Target, a GIY-YIG domain-containing protein from the Patescibacteria group: MTFVYIIKCRNGVYYTGITWNLEKRIKEHNLGIKTPIQKSRRPVRLVYWEKFENRKEAAKREREIKGWRREKKEKLIKSKKFIPRYLG

Starting design, a 66-residue minibinder: SFLEEFLEFLEYLKESAKSLREARKDVRSAVKDAIEILKEEGREELIPEVKALARRIIEEFKAQNQ

A model of the two together, with the target as the first chain:
Amino acid sequence: MTFVYIIKCRNGVYYTGITWNLEKRIKEHNLGIKTPIQKSRRPVRLVYWEKFENRKEAAKREREIKGWRREKKEKLIKSKKFIPRYLG
Amino acid sequence: SFLEEFLEFLEYLKESAKSLREARKDVRSAVKDAIEILKEEGREELIPEVKALARRIIEEFKAQNQ
Repeated sequence: MTFVYIIKCRNGVYYTGITWNLEKRIKEHNLGIKTPIQKSRRPVRLVYWEKFENRKEAAKREREIKGWRREKKEKLIKSKKFIPRYLG
Repeated sequence: SFLEEFLEFLEYLKESAKSLREARKDVRSAVKDAIEILKEEGREELIPEVKALARRIIEEFKAQNQ
């Protein structure tokens, strides 16, 4: 089980990633553990997630989303009706 | 569909919860959010199904964590 996700940084920038565990990964970002997210951009919050059974398909989706302009990412984010409150 | 998306979210909450108390709290919040969306979209006829899915998820959590 693999997740593609988008987080929103404190400065409003979006970051797209892939993980086996949403809760653990969001905590890592906010704690500065193995993350490209600079301290000045924390805390981050989860704004989108998508579940995949196949890691290869998740990686393809991640690459696709990373290439999108901000407006297209925002349309995707707005379409997501349910985000775990403790991560968003 | 709305109900499919909601069920997927409930399944995520079930697998993530560390206790029955946490599961009930998270699921209750999800039901509240789902009902608000349905009311805004004029789809209140789906509220009974939202509640039924929530009850099923809690029973599954209890069965899996005995």

The target site combines a hydrophobic surface (Phe3, Leu22, Trp49, Phe82, Ile83, Pro84) with the charged Glu23, Lys81 and Arg85. The binder meets it mainly through its first two helices. All structures and binding outcomes here are computed, not measured. Each candidate is built on the template, the best design so far.

Problem: Does Phe9Tyr + Tyr12Gln + Ser16Ile improve predicted binding?

Solution: No, it is a large regression, with no reliable placement on the target. In the template's first helix, Phe9 lies against target Trp49, Phe82, Ile83 and Pro84, and Tyr12 against target Phe3, Leu22, Trp49 and Pro84. Adding polarity and removing a ring probably suit this surface poorly.

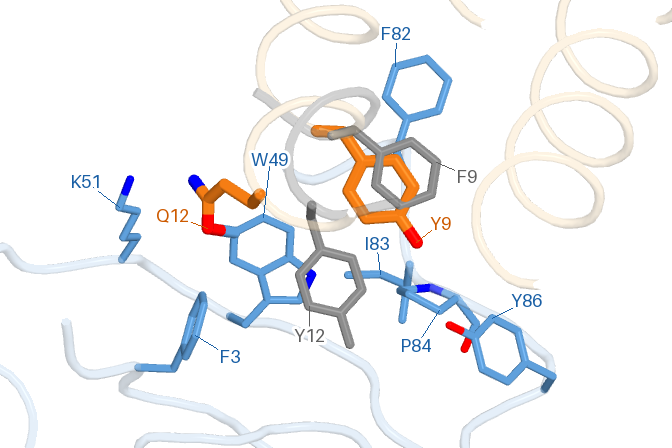
Phe9Tyr and Tyr12Gln near target Trp49 and Phe82, with old side chains gray, new ones orange and target residues blue. The close-ups each come from a single predicted structure, whose polar contacts are dashed; the text follows the consensus of the predictions, so the two can differ.

Problem: Does Leu13Glu + Lys18Asn + Asp33Arg make a better predicted binder?

Solution: No, a far worse one, of uncertain position. The mutations remove the charges behind two salt bridges, from binder Lys18 to target Glu23 and from binder Asp33 to target Arg85. The new arginine may also repel Arg85.

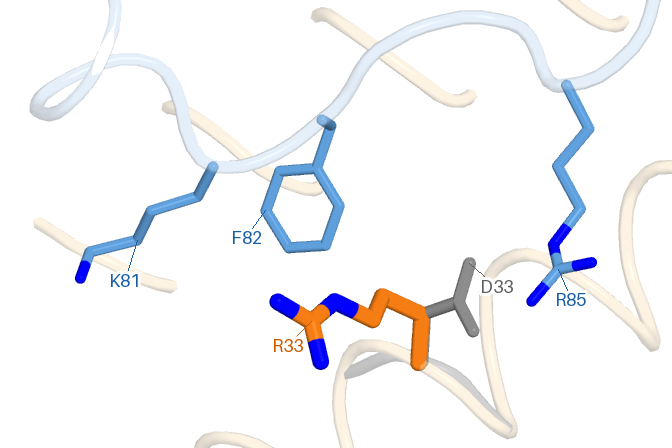
Asp33Arg overlaid on the template's pose, near target Phe82 and Arg85.

Problem: Is Glu15Asp + Lys25Arg + Gln64Glu predicted to strengthen or weaken binding?

Solution: To strengthen it, so this becomes the template. None of these positions keeps a steady hold on the target before or after, leaving the gain unexplained by contacts.

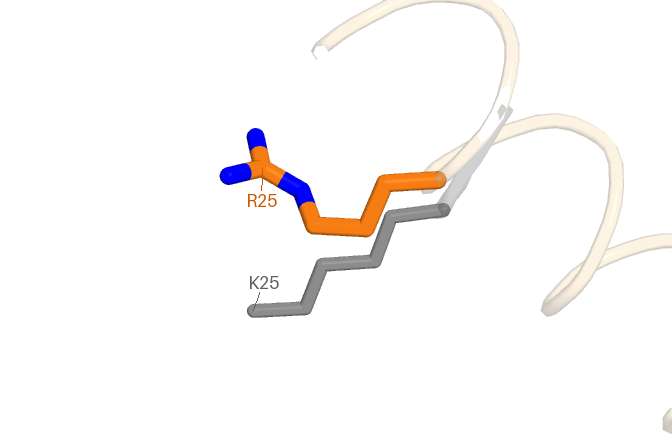
Lys25Arg, with no target residue near enough to draw.

Problem: How does Tyr12Met + Ser16Tyr + Lys18Tyr affect predicted binding strength?

Solution: It falls sharply, and no dependable complex emerges. The binder loses its ring at 12 and its charged partner for target Glu23. Tyrosine may also crowd position 16, where serine only grazes target Tyr86.

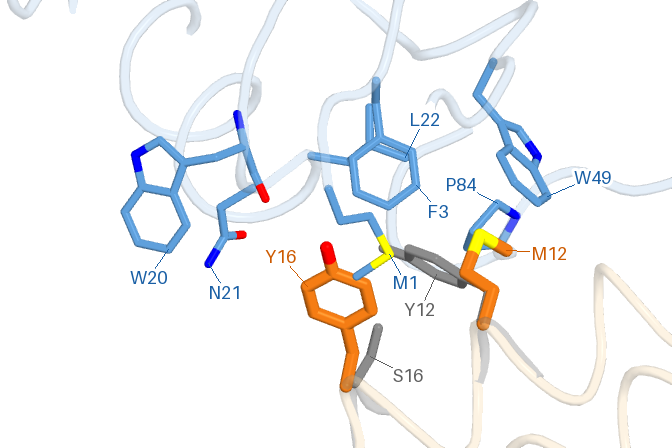
Tyr12Met and Ser16Tyr overlaid on the template's pose, near target Phe3, Leu22 and Trp49.

Problem: Does Glu5Thr + Glu8Leu + Lys18Tyr improve predicted binding?

Solution: No, it is a large regression, with an uncertain fit. Template Glu5 and Glu8 rest against target Phe82 and Trp49 respectively. Branched replacements may fit those rings less well, and the Lys18 salt bridge is again forfeited.

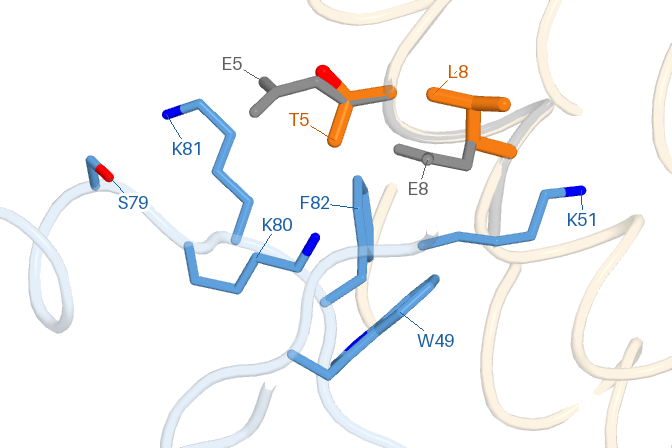
Glu5Thr and Glu8Leu overlaid on the template's pose, near target Trp49 and Phe82.

Problem: Does Glu8Tyr + Tyr12Thr make a better predicted binder?

Solution: No, a far worse one, without a trustworthy placement. Both original residues touch target Trp49. Threonine is probably too short to cover the same surface as binder Tyr12, and a ring at 8 does not rescue the candidate.

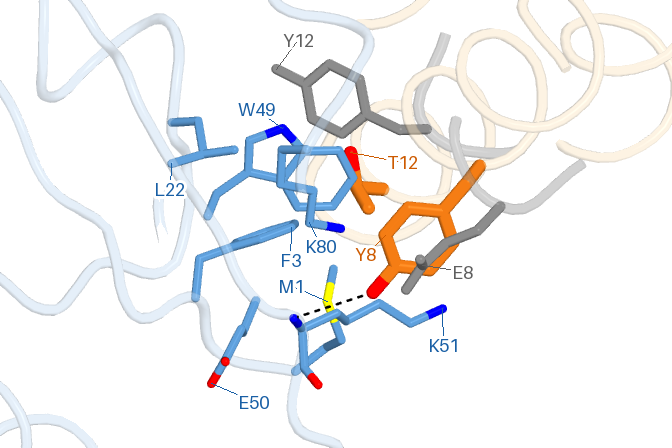
Tyr12Thr and Glu8Tyr near target Phe3, Leu22 and Trp49.

Problem: Is Ser29Asn + Glu45Ser predicted to strengthen or weaken binding?

Solution: To strengthen it, and both mutations carry forward. On the binder's second helix, Asn29 keeps serine's hydrogen bond to target Arg85 and also nestles against it. The longer side chain plausibly helps, though Glu45Ser, away from the interface, may contribute.

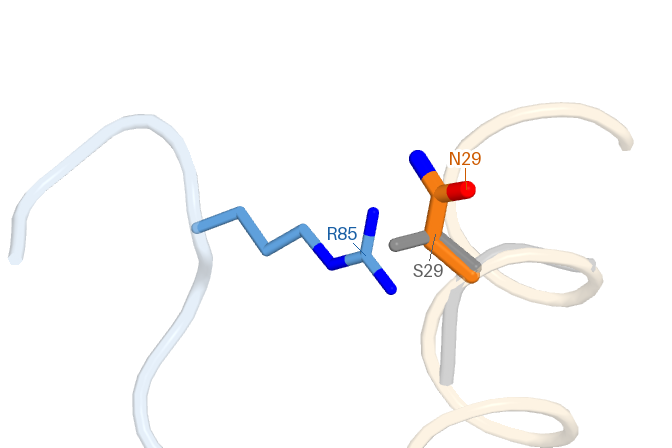
Ser29Asn beside target Arg85.

Problem: Does Glu8Gln + Phe9Ala + Tyr12Phe improve predicted binding?

Solution: No, it is a large regression, with no settled arrangement. Alanine removes the binder ring that meets target Trp49 and Phe82, probably leaving a hollow. The two milder mutations cannot be judged separately.

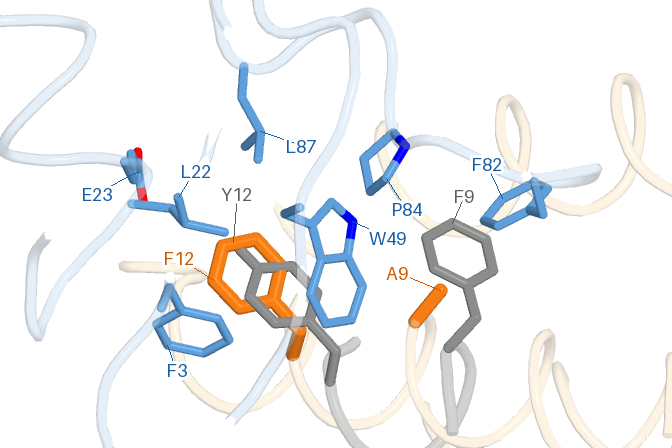
Tyr12Phe and Phe9Ala near target Leu22, Trp49 and Phe82.

Problem: Does Phe2Leu + Glu8Met + Asp26Glu make a better predicted binder?

Solution: No, a worse one. Binder Leu2 still meets target Lys81 and Phe82, Glu26 still meets target Tyr86, and binder Ile37 gains contact with Lys81. However, Met8 only brushes target Trp49, a loosening that may explain the decline.

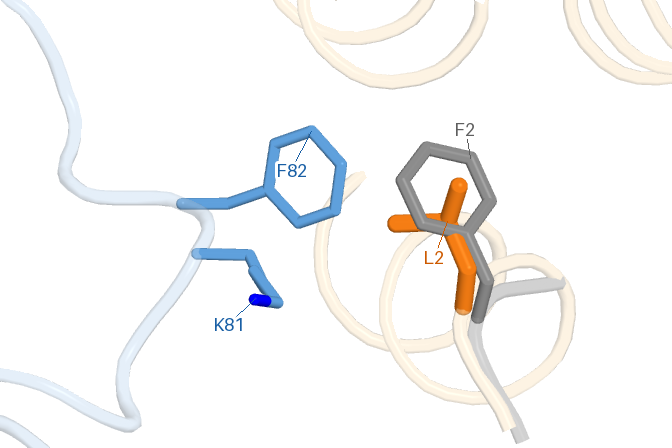
Phe2Leu beside target Lys81 and Phe82.

Problem: Is Phe2Arg + Phe6Leu + Ser16Thr predicted to strengthen or weaken binding?

Solution: To weaken it greatly, leaving the binder's position in doubt. Binder Phe2 and Phe6 both press against target Phe82. This candidate removes both rings and adds a positive charge where target Lys81 could repel it.

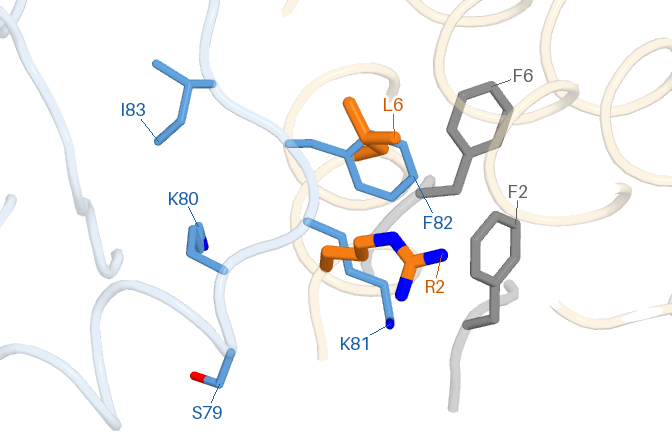
Phe2Arg and Phe6Leu overlaid on the template's pose, near target Lys81 and Phe82.

Problem: How does Phe2Trp + Phe9Val + Asn29Asp affect predicted binding strength?

Solution: It drops steeply, with no reliable fit. Valine is hydrophobic but probably too small to reach from target Trp49 to Phe82 as binder Phe9 does. Added bulk at binder position 2 and a new charge at 29 may also matter.

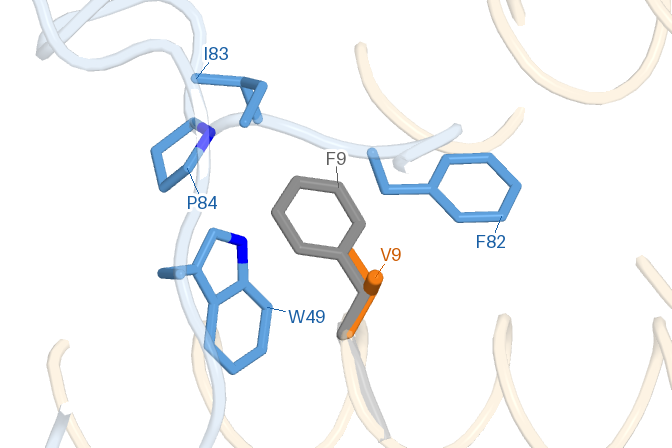
Phe9Val overlaid on the template's pose, near target Trp49 and Phe82.

Problem: Does Glu8Tyr + Phe9Ile + Ala34Leu improve predicted binding?

Solution: No, it is a large regression, and the complex is poorly defined. The binder again loses its ring at 9. Its small Ala34 already touches target Phe82, so leucine may lack room.

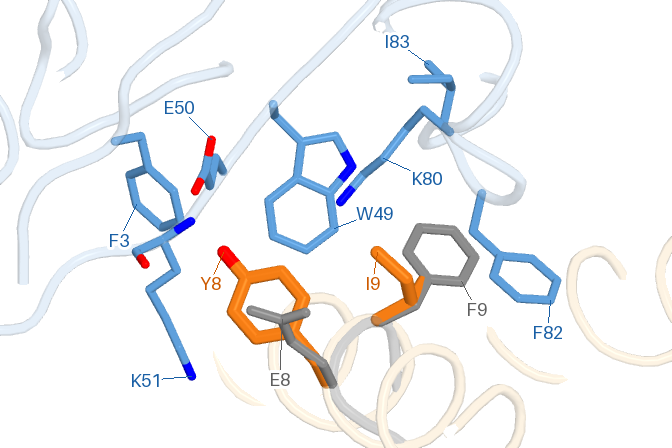
Phe9Ile and Glu8Tyr overlaid on the template's pose, near target Trp49 and Phe82.

Problem: Does Asn29Ser + Ser45Glu + Glu64Gln make a better predicted binder?

Solution: No, a worse one. All three restore starting residues. Binder Ser29 retains the hydrogen bond to target Arg85 but loses the packing, which supports a role for asparagine without excluding effects from the other two, both off the interface.

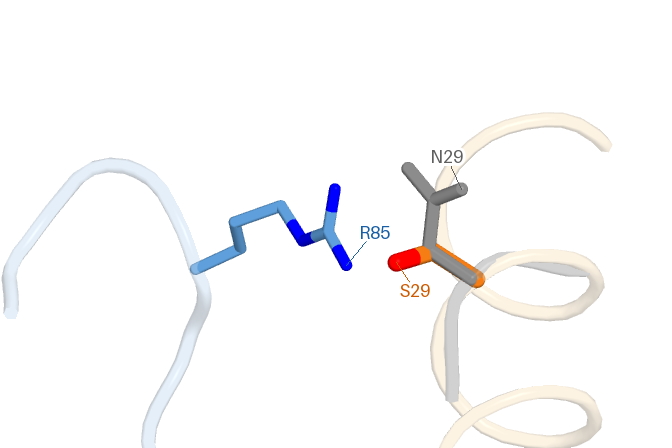
Asn29Ser beside target Arg85.

Problem: Is Phe9Tyr + Ser16Thr + Asn29Ser predicted to strengthen or weaken binding?

Solution: To weaken it. Binder Tyr9 keeps phenylalanine's contacts, suggesting that a similar ring fits, and binder Glu5 gains a hydrogen bond to the target Lys81 backbone. But Ser29 only skims target Arg85, and binder Lys18 loses its salt bridge, which may outweigh that gain.

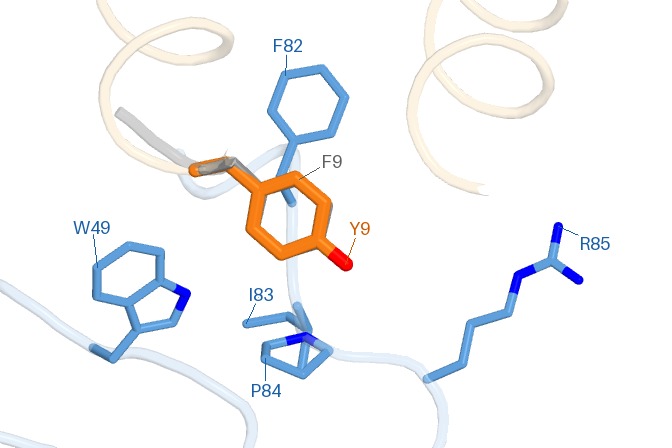
Phe9Tyr near target Trp49, Phe82, Ile83 and Pro84.

Problem: How does Phe2Leu + Glu5Lys affect predicted binding strength?

Solution: It decreases greatly, and the binder cannot be placed with certainty. Since Leu2 keeps its contacts in an earlier candidate, suspicion falls on binder Lys5, which reverses a charge near target Lys81.

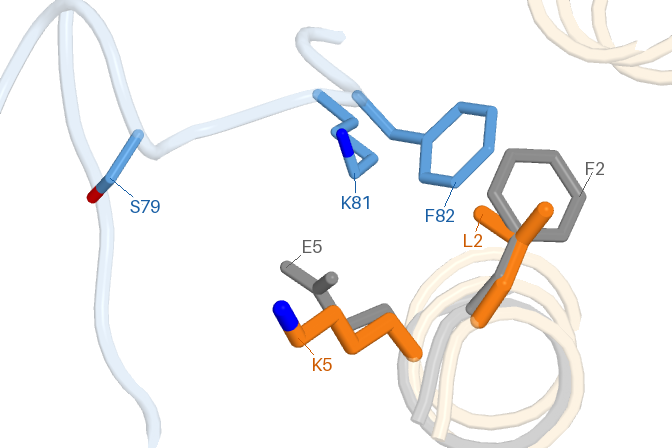
Glu5Lys and Phe2Leu overlaid on the template's pose, near target Lys81 and Phe82.

Problem: Does Phe2Tyr + Tyr12Trp + Ser16Ala improve predicted binding?

Solution: No, it is a large regression, with no convincing placement. Binder positions 2 and 12 stay aromatic, so rings alone seem insufficient. Tryptophan may be too bulky for tyrosine's place among target Phe3, Leu22 and Trp49.

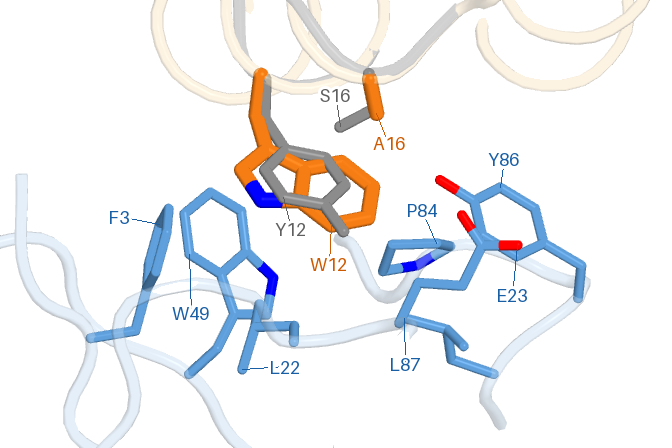
Tyr12Trp and Ser16Ala overlaid on the template's pose, near target Phe3, Leu22 and Tyr86.

Problem: Does Asp15Glu + Asp26Ser + Arg43Lys make a better predicted binder?

Solution: Yes, a far better one, which becomes the template. Binder Glu15 now grazes target Met1, Ser26 touches target Tyr86 more lightly than aspartate, and Lys43 stays off the interface. The binder shifts: its Glu5 gains contact with target Lys80 and hydrogen bonds to the backbone of Lys81 and Phe82, while its Phe9 leaves target Ile83 and its Tyr12 leaves target Trp49 and Pro84. The smaller serine may permit this reseating, but no candidate isolates it.

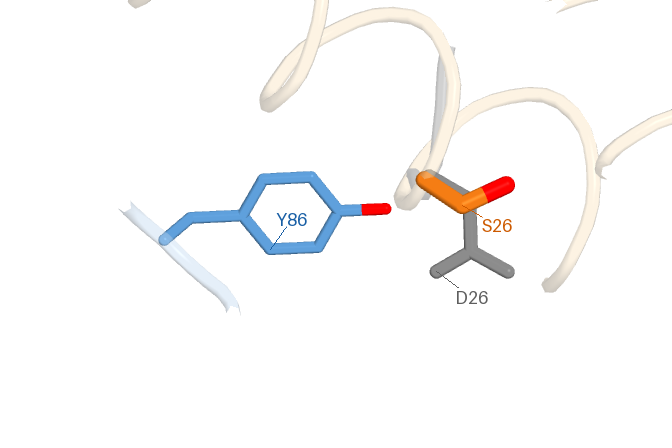
Asp26Ser beside target Tyr86, with the old binder overlaid on the new pose.

Problem: Is Ser1Asp + Leu13Phe + Asp33Arg predicted to strengthen or weaken binding?

Solution: To weaken it greatly. Template Asp33 hydrogen-bonds to the backbone of target Arg85 and Tyr86. Arginine bonds to the target Ile83 backbone instead and brings a like charge near Arg85, probably a poor trade. Binder Phe13 settles against Tyr86, but binder Phe9 loses that contact, and Tyr12 loses target Met1 and Leu22.

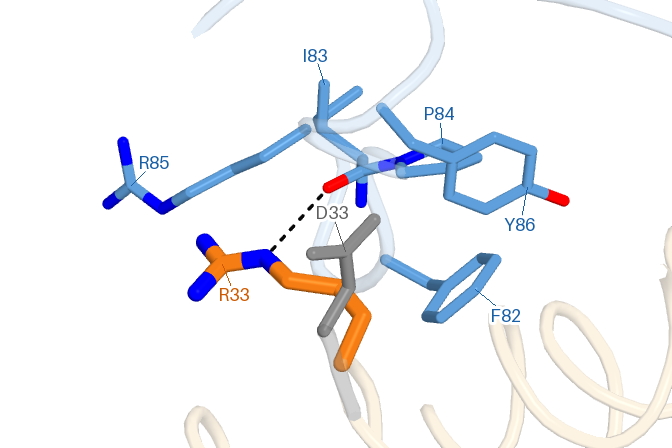
Asp33Arg near target Ile83, Arg85 and Tyr86.

Problem: How does Ser1Tyr + Asp33Glu + Ala34Lys affect predicted binding strength?

Solution: It falls sharply, with no dependable placement. Binder Glu33 keeps the charge but may be too long for aspartate's backbone hydrogen bonds, while Lys34 puts a long, charged chain where alanine meets target Phe82. The replaced Ser1 only brushes target Lys81.

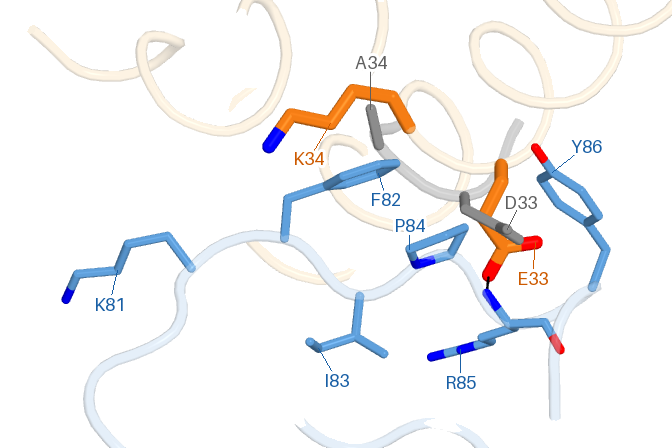
Asp33Glu and Ala34Lys near target Phe82, Arg85 and Tyr86.

The best design, predicted to bind far better than the start, carries Lys25Arg + Asp26Ser + Ser29Asn + Arg43Lys + Glu45Ser + Gln64Glu: SFLEEFLEFLEYLKESAKSLREARRSVRNAVKDAIEILKEEGKESLIPEVKALARRIIEEFKAENQ

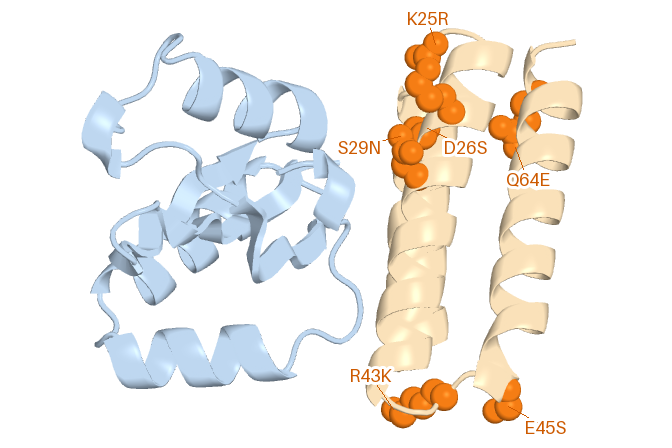
The final complex, with the target pale blue, the binder pale orange and side chains that differ from the start as orange spheres.

For this target, the predictions favor an aromatic face on the binder's first helix. Phe2 and Phe6 meet target Phe82, and Phe9 spans target Trp49, Phe82, Pro84, Tyr86 and Leu87. Tyr12 covers target Met1 and Phe3 and hydrogen-bonds to target Asn21 and the Leu22 backbone. Alongside these rings, Glu5 holds the backbone of target Lys81 and Phe82, and Glu8 lies against target Trp49 and Lys51.

On the second helix, they favor small Ala34 and hydrophobic Ile37 against target Phe82, compact polar Ser26 and Asn29 near target Tyr86, and acids around target Arg85: Asp33 for backbone hydrogen bonds, Glu36 and Glu40 for salt bridges.

Because the mutations come in groups, individual blame is an inference. Still, the predictions argue against losing the ring at binder position 9, replacing Tyr12, enlarging Ala34, or placing positive charge at 2, 5 or 33.